Scientist: The target is phosphoglycerate mutase from Acetobacteraceae.

Target sequence: MPAAGWSWALQCITDPRAGGRALLLARHGRTAWTGEGRYQGRSDLPLSPEGWADAAGLAAALSDEPLVSIYTSPLLRARQTAGCIAARRGDVAVIVDDRLAEIAFGDWEGRTQTEIRAATPEALRCWKRDPGGMRFPGGETLAEARARLHGFFADLPQRGGAVLAVTHAGMIRLACLCAEGRGDDGFRGIRIAPCAVRRFSLGGAAVVAPPFQHETVE

Starting minibinder sequence: SNDTPRTNPDLRRLRDFLKEILKLFYGPDWRIDVRVRRRGGNYVIRVRAARAEYDLRVKVEVPVTASNKDIVFKILGELEKELERQKREKGGR

This is the structural model for those sequences.
């Protein structure tokens, strides 16, 4: 048992049917790099014309969702997507939260997998074989990105209505792994389309003291 | 006509909404100012979006029946045109 002090245990996100507060995570619309298959990370690209159409479609699809707040990544493509959603509503606060930024891919930003394979094939093989064991050169690890995402979940208001967070594919993948109790080996197998929405439940489970945080269960 | 941009609660609400939405689209490096007045069946909306190298000033006029979405995207279109104009003046890019 840990002798170290801890703050209140982190609330886990779970299956949307678990009875907690609804949490929706949405991926931003397409950018020019989406169509080119380039890693985007912290590079601050705007939505492409197709991305604006994606965001408009998402905004329409969410028109009747009873959102009490909207959070967004600080990156332009996410802010633009959140702006489309908020523009239809007129009455929901939009809060920028830096912890929702995409995984920092560092030196891989702006490159395709083919270009990475040609330049640094061993780094790409390491990524494919052991995603959890890799630091992107000049960037983050999955553990670092997960830690800031869990901090965001822990700080969400304890209210009854649905919360939307507009974020990125990598961050939604980490949320899915958390909700499913899966390790980082599952990261690359999760597909998140532009403007896809994943729904989670927050706060439905008992408070958990965290001696262990990333167990594979089922 | 009766231009009273700050005495009508509905005009103030629209101004504040537009300012908050435009800040999302432009980000913290931009200063956004919005003024809204009503002229008959239209809103007359003036927007300034400024940062160190650009000072965008646009005016749009929309029917009072226009949706918030349509107003936002009309303003964005005009700001984009003005930004491109200022970029061309600064060196032909």
């Amino acid at each position: 048992m840990p002798a170290a002090g801890w703050s209140w245990a982190l609330q886990c996100i779970t299956d949307p049917r678990a009875g907690g507060r609804a949490l929706l995570l949405a991926r931003h619309g397409r950018t020019a790099w989406t169509g080119e298959g380039r890693y985007q990370g912290r590079s601050d690209l705007p939505l492409s014309p197709e991305g604006w159409a994606d965001a408009a479609g998402l905004a329409a699809a969410l028109s009747d969702e009873p959102l009490v707040s909207i959070y967004t990544s600080p990156l332009l493509r996410a802010r633009q997507t959140a702006g489309c959603i908020a523009a239809r509503r007129g009455d929901v606060a939009v809060i920028v939260d830096d912890r929702l930024a995409e995984i920092a891919f560092g030196d891989w930003e702006g490159r395709t997998q083919t270009e990475i394979r040609a330049a640094t094939p061993e780094a790409l093989r390491c990524w494919k074989r052991d995603p959890g064991g890799m630091r992107f050169p000049g960037g983050e690890t999955l553990a670092e990105a997960r830690a800031r995402l869990h901090g965001f979940f822990a700080d969400l208001p304890q209210r009854g209505g649905a919360v939307l967070a507009v974020t990125h594919a990598g961050m939604i993948r980490l949320a899915c792994l958390c909700a499913e109790g899966r390790g980082d080996d599952g990261f690359r197998g999760i597909r998140i389309a532009p403007c896809a929405v994943r729904r989670f439940s927050l706060g439905g489970a008992a408070v958990v003291a965290p001696p262990f945080q990333h167990e594979t269960v089922e | 006509s009766n231009d009273t941009p700050r005495t009508n609660p509905d005009l103030r609400r629209l101004r504040d909404f537009l300012k908050e939405i435009l800040k999302l689209f432009y980000g913290p490096d931009w200063r956004i100012d919005v003024r809204v007045r009503r002229r008959g069946g239209n809103y007359v909306i003036r927007v300034r979006a400024a940062r160190a190298e650009y000072d965008l000033r646009v005016k749009v006029e929309v029917p009072v029946t226009a949706s918030n979405k349509d107003i936002v995207f009309k303003i964005l279109g005009e700001l984009e045109k003005e930004l491109e104009r200022q970029k061309r003046e600064k060196g032909g890019r």

Colleague: All the structures and binding effects we discuss are predicted rather than measured.

Scientist: What does Phe25Leu, in the binder's first helix, do?

Colleague: Predicted affinity falls sharply. Phe25 rests against the target's Trp52, Gln80 and Gly83, whereas the leucine variant cannot be placed reliably. Leucine is still hydrophobic, so this patch may need the broad face of a ring. The starting design remains the current lead.

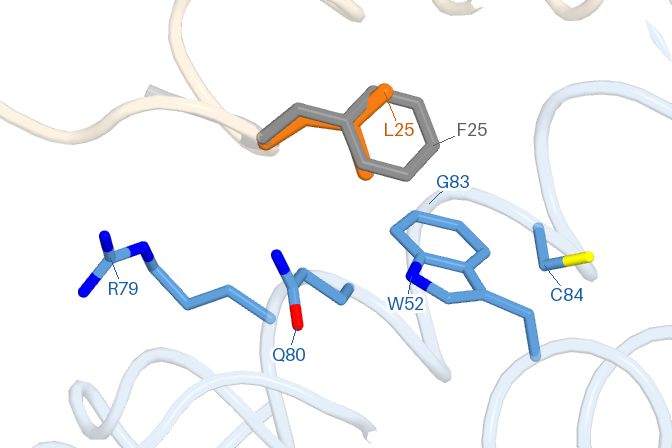
Phe25Leu, with the old side chain gray, the new one orange, and target residues including Trp52, Gln80 and Gly83 blue. Throughout, dashed lines are the polar contacts of just the one model drawn; the discussion ignores those that don't recur across predictions.

Scientist: And Phe25Val?

Colleague: The modelled interaction gets much weaker, so Phe25 stays. Again no dependable binding arrangement emerges. Short, branched valine probably cannot span the surface that the ring covers.

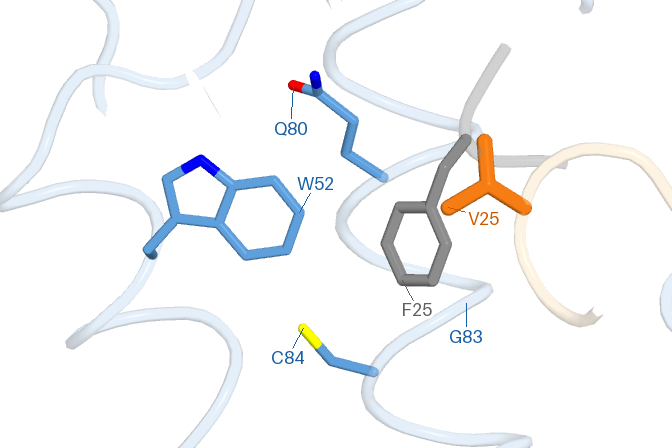
Phe25Val beside target Trp52, Gln80, Gly83 and Cys84.

Scientist: What about Glu20Gln, in the same helix?

Colleague: Predicted affinity rises, making this the current lead. Glu20 has no consistent partner, but Gln20 lies against target Val94 and hydrogen-bonds to its backbone. Unlike a charged carboxylate, the amide can donate a hydrogen bond, which plausibly suits this strand.

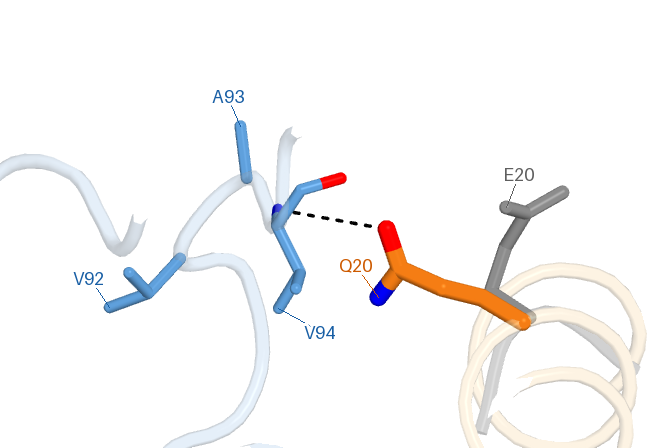
Glu20Gln with target Val92, Ala93 and Val94.

Scientist: How do Ile21Val and Pro28Lys fare together?

Colleague: The modelled interaction gets stronger, and both carry forward. In the first helix, Ile21 touches target Ala86, while the smaller Val21 touches Ala87 too. Loop position 28 only grazes target Arg79, before and after. Binder Tyr26 also gains a backbone hydrogen bond to Arg79, perhaps because the loop settles differently, but neither substitution can be credited alone.

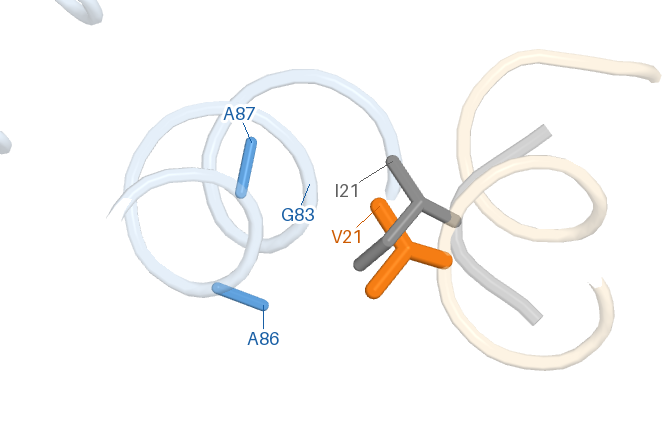
Ile21Val near target Gly83, Ala86 and Ala87.

Scientist: What happens with Tyr26Ala, in that loop?

Colleague: Predicted affinity decreases, so Tyr26 is kept. Its backbone hydrogen bond to target Arg79 gives way to a glancing contact. Alanine has the same backbone groups, so the side chain may help position them.

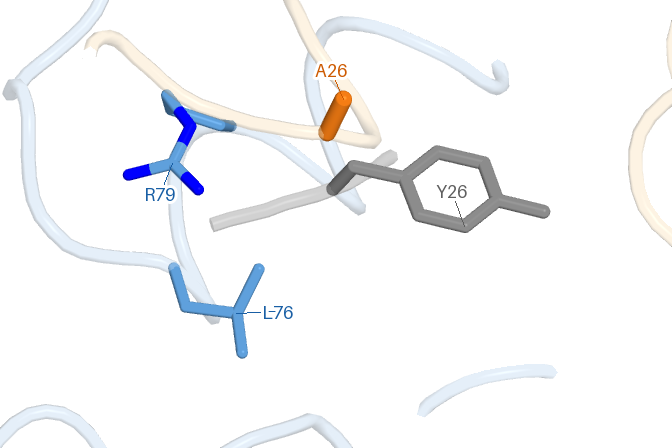
Tyr26Ala alongside target Leu76 and Arg79.

Scientist: And Gln20Phe, back in the first helix?

Colleague: Predicted affinity falls steeply, and Gln20 stays. The ring still meets target Val94 but cannot hydrogen-bond to its backbone, and binder Val21 loses contact with target Ala86 and Ala87. The strand seems to need a polar partner, and the added bulk may displace the helix.

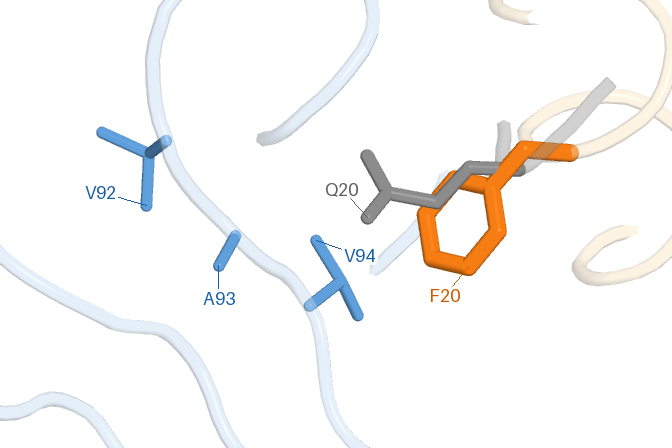
Gln20Phe with target Val92, Ala93 and Val94.

Scientist: What does Phe25Asn give?

Colleague: A far weaker modelled interaction, with no trustworthy placement of the binder. The current lead keeps Phe25, which covers target Trp52, Gln80, Gly83 and now Cys84. A small polar amide is presumably a poor replacement for that nonpolar surface.

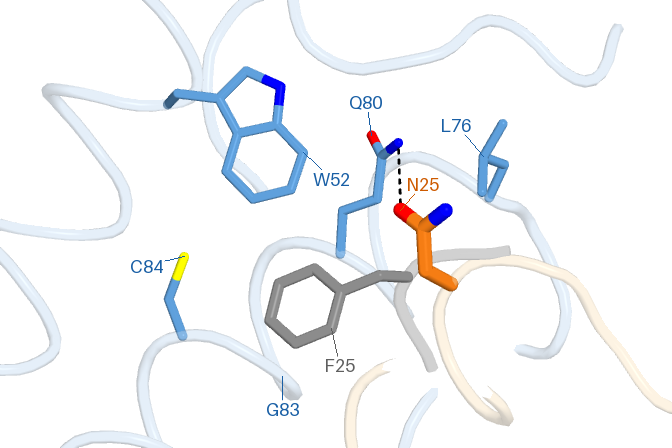
Phe25Asn amid target Trp52, Gln80, Gly83 and Cys84.

Scientist: How about Lys23Gln with Tyr26Trp?

Colleague: Predicted affinity decreases greatly, and neither is kept. Position 23, in the first helix, only brushes target Arg79 with either residue, while Trp26 loses tyrosine's backbone hydrogen bond to Arg79. The larger ring may disturb the loop, although the two effects cannot be separated.

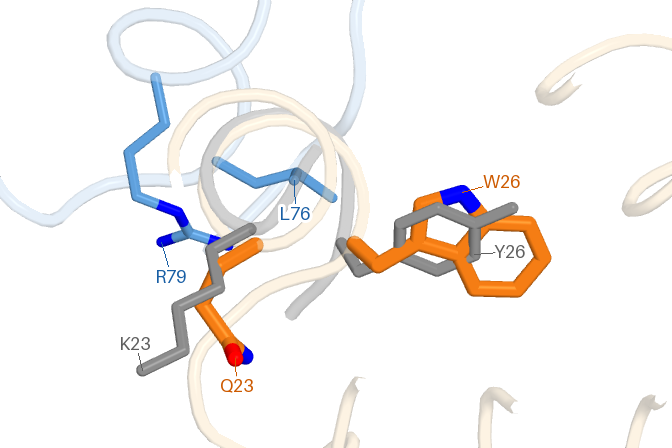
Tyr26Trp and Lys23Gln near target Leu76 and Arg79.

Scientist: And Lys23Gln paired with Leu24Gln?

Colleague: The modelled interaction becomes much weaker, leaving the current lead unchanged. Leu24, in the first helix, nestles against target Arg79, Gly83 and Val94, but this variant has no reliable bound position. Burying a polar amide there could be costly, though Lys23Gln may contribute.

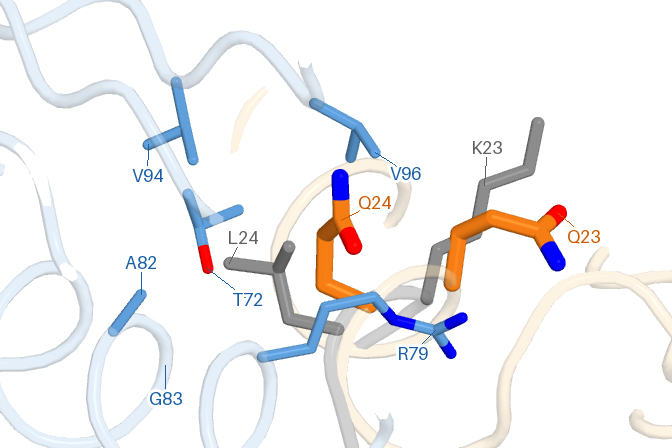
Leu24Gln and Lys23Gln, overlaid on the earlier design's pose, with target Arg79, Gly83 and Val94.

Scientist: What about Leu24Arg alone?

Colleague: There is a large fall in predicted affinity, so Leu24 stays. The binder's placement is again too uncertain to assign new contacts. Arginine probably suits leucine's greasy site badly, and it would bring positive charge near target Arg79.

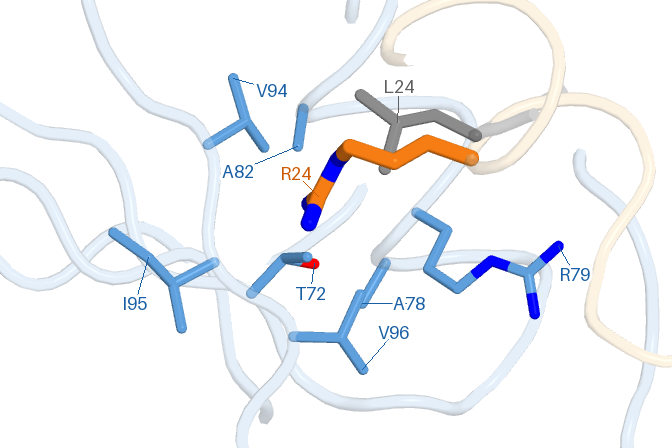
Leu24Arg, overlaid on the earlier design's pose, with target Arg79, Val94 and Val96.

Scientist: What does Gly27Pro do in the loop?

Colleague: Predicted affinity increases, and this becomes the current lead. Glycine only skims target Leu76 and Arg79, whereas proline sits against Leu76. Its ring adds nonpolar surface and may stiffen the loop, apparently outweighing the lost contact between binder Val21 and target Ala86.

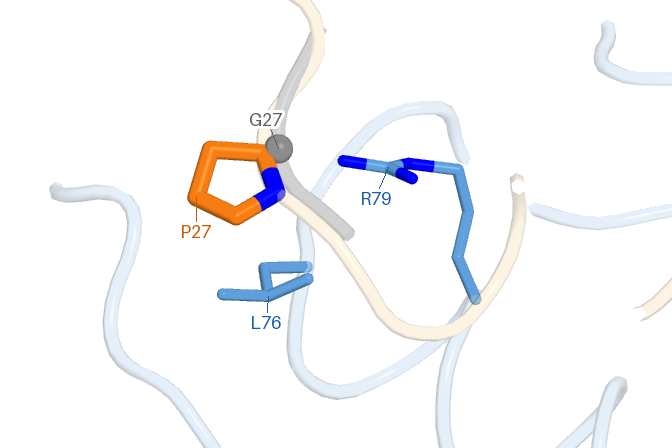
Gly27Pro beside target Leu76 and Arg79.

Scientist: And Lys23Pro together with Lys69Tyr?

Colleague: The modelled interaction strengthens, so both join the current lead. Lys69, in the second helix, puts positive charge close to target Arg88. Tyrosine removes that likely repulsion, still touches Arg88, and keeps the backbone-to-backbone hydrogen bond with target Ala87 while now also leaning on that residue.

Pro23 preserves the backbone hydrogen bond that Lys23 by now makes to target Arg79. Binder Gln20 gains a hydrogen bond to target Val92's backbone and contact with Ala93, while binder Val21 leaves Ala87. Charge relief is a plausible explanation, but neither substitution appears alone.

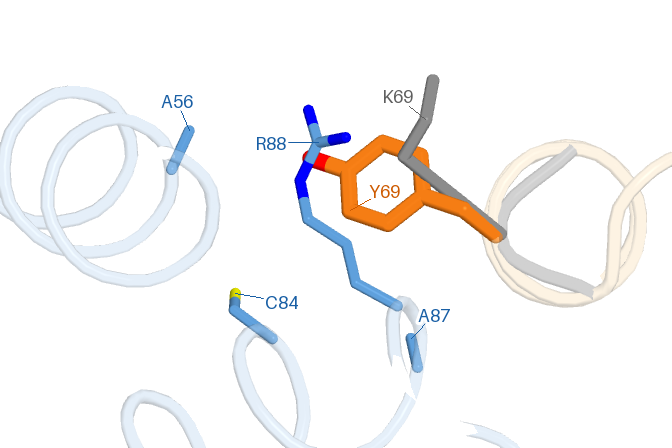
Lys69Tyr with target Cys84, Ala87 and Arg88.

Scientist: How does Phe25Thr with Tyr26Leu compare?

Colleague: Predicted affinity falls a long way, and neither carries forward. Both positions keep their backbone hydrogen bonds, to target Gln80 and Arg79 respectively, but of phenylalanine's packing partners, threonine retains only Trp52. Binder Gln20 loses target Val92 and Ala93, and binder Leu24 loses Gly83. New contacts, from binder Val21 to Gly83 and binder Phe73 to Trp52, suggest a shift around the missing ring, though Leu26 may also matter.

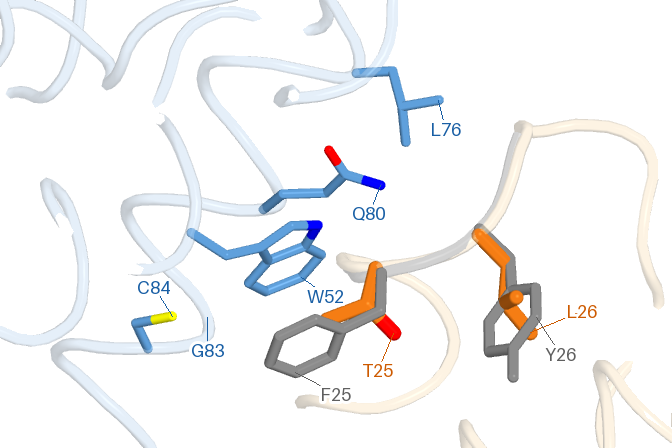
Phe25Thr and Tyr26Leu near target Trp52, Leu76, Gln80 and Gly83.

Scientist: And Phe25Tyr?

Colleague: The modelled interaction gets weaker, so Phe25 remains. Tyrosine keeps the packing against target Trp52, Gln80 and Gly83 and the backbone bond to Gln80. It stops packing against Cys84 and hydrogen-bonds to the backbones of Gly83 and Cys84. Those bonds may not repay the cost of fitting and burying a hydroxyl.

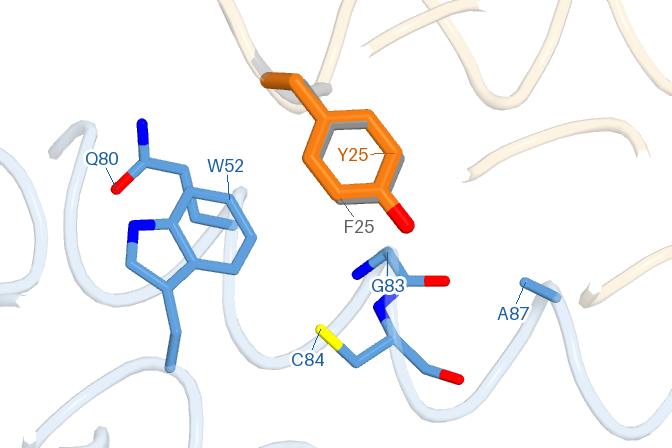
Phe25Tyr with target Trp52, Gln80, Gly83 and Cys84.

Scientist: What comes of Lys28Arg, in the loop?

Colleague: Predicted affinity is essentially unchanged, and the current lead keeps Lys28. Lysine now rests on target Pro74, whereas arginine lies against target Arg79 and forms a salt bridge with Asp98. Binder Phe73 meanwhile loses target Cys84, so gains and losses may cancel.

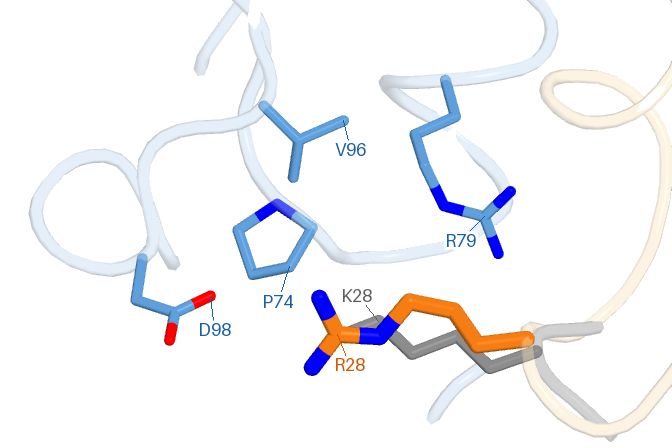
Lys28Arg among target Pro74, Arg79 and Asp98.

Scientist: Which design is best overall?

Colleague: The one carrying Glu20Gln, Ile21Val, Lys23Pro, Gly27Pro, Pro28Lys and Lys69Tyr. Its predicted affinity is far above the start's, and its interface is modelled with confidence.

Its sequence: SNDTPRTNPDLRRLRDFLKQVLPLFYPKDWRIDVRVRRRGGNYVIRVRAARAEYDLRVKVEVPVTASNYDIVFKILGELEKELERQKREKGGR

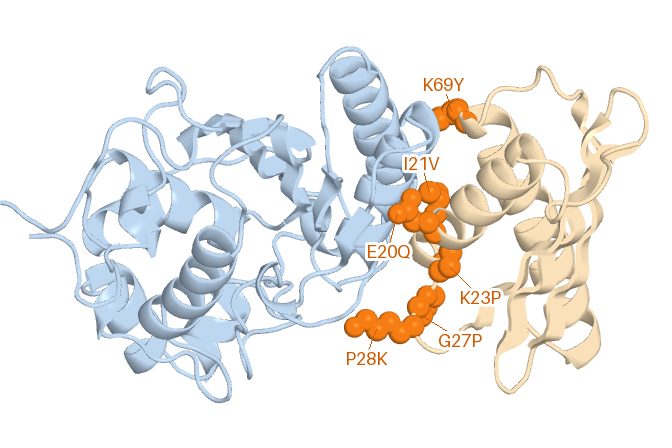
The final complex, with the target pale blue, the binder pale orange and side chains that differ from the start as orange spheres.

Scientist: So what does this target want from a binder?

Colleague: The predictions favor a hydrophobic centre, with binder Leu24 against target Arg79, Gly83 and Val94, and binder Phe25 across Trp52, Gln80, Gly83 and Cys84. Around it, they favor an amide at position 20 to bond with the backbone of target Val92 and Val94, tyrosine at 26 with its backbone bonded to Arg79, and proline at 27 against Leu76. Neutral Tyr69 appears to suit target Ala87 and Arg88, though it shares its evidence with Pro23. Binder Phe17, Val72 and Phe73 add nonpolar contacts, but no variant probes them.

The predictions argue against smaller side chains or an added hydroxyl at 25, phenylalanine at 20, alanine at 26, and arginine or probably glutamine at 24. Extra hydrogen bonds or salt bridges bring no predicted gain here when existing packing is lost in exchange.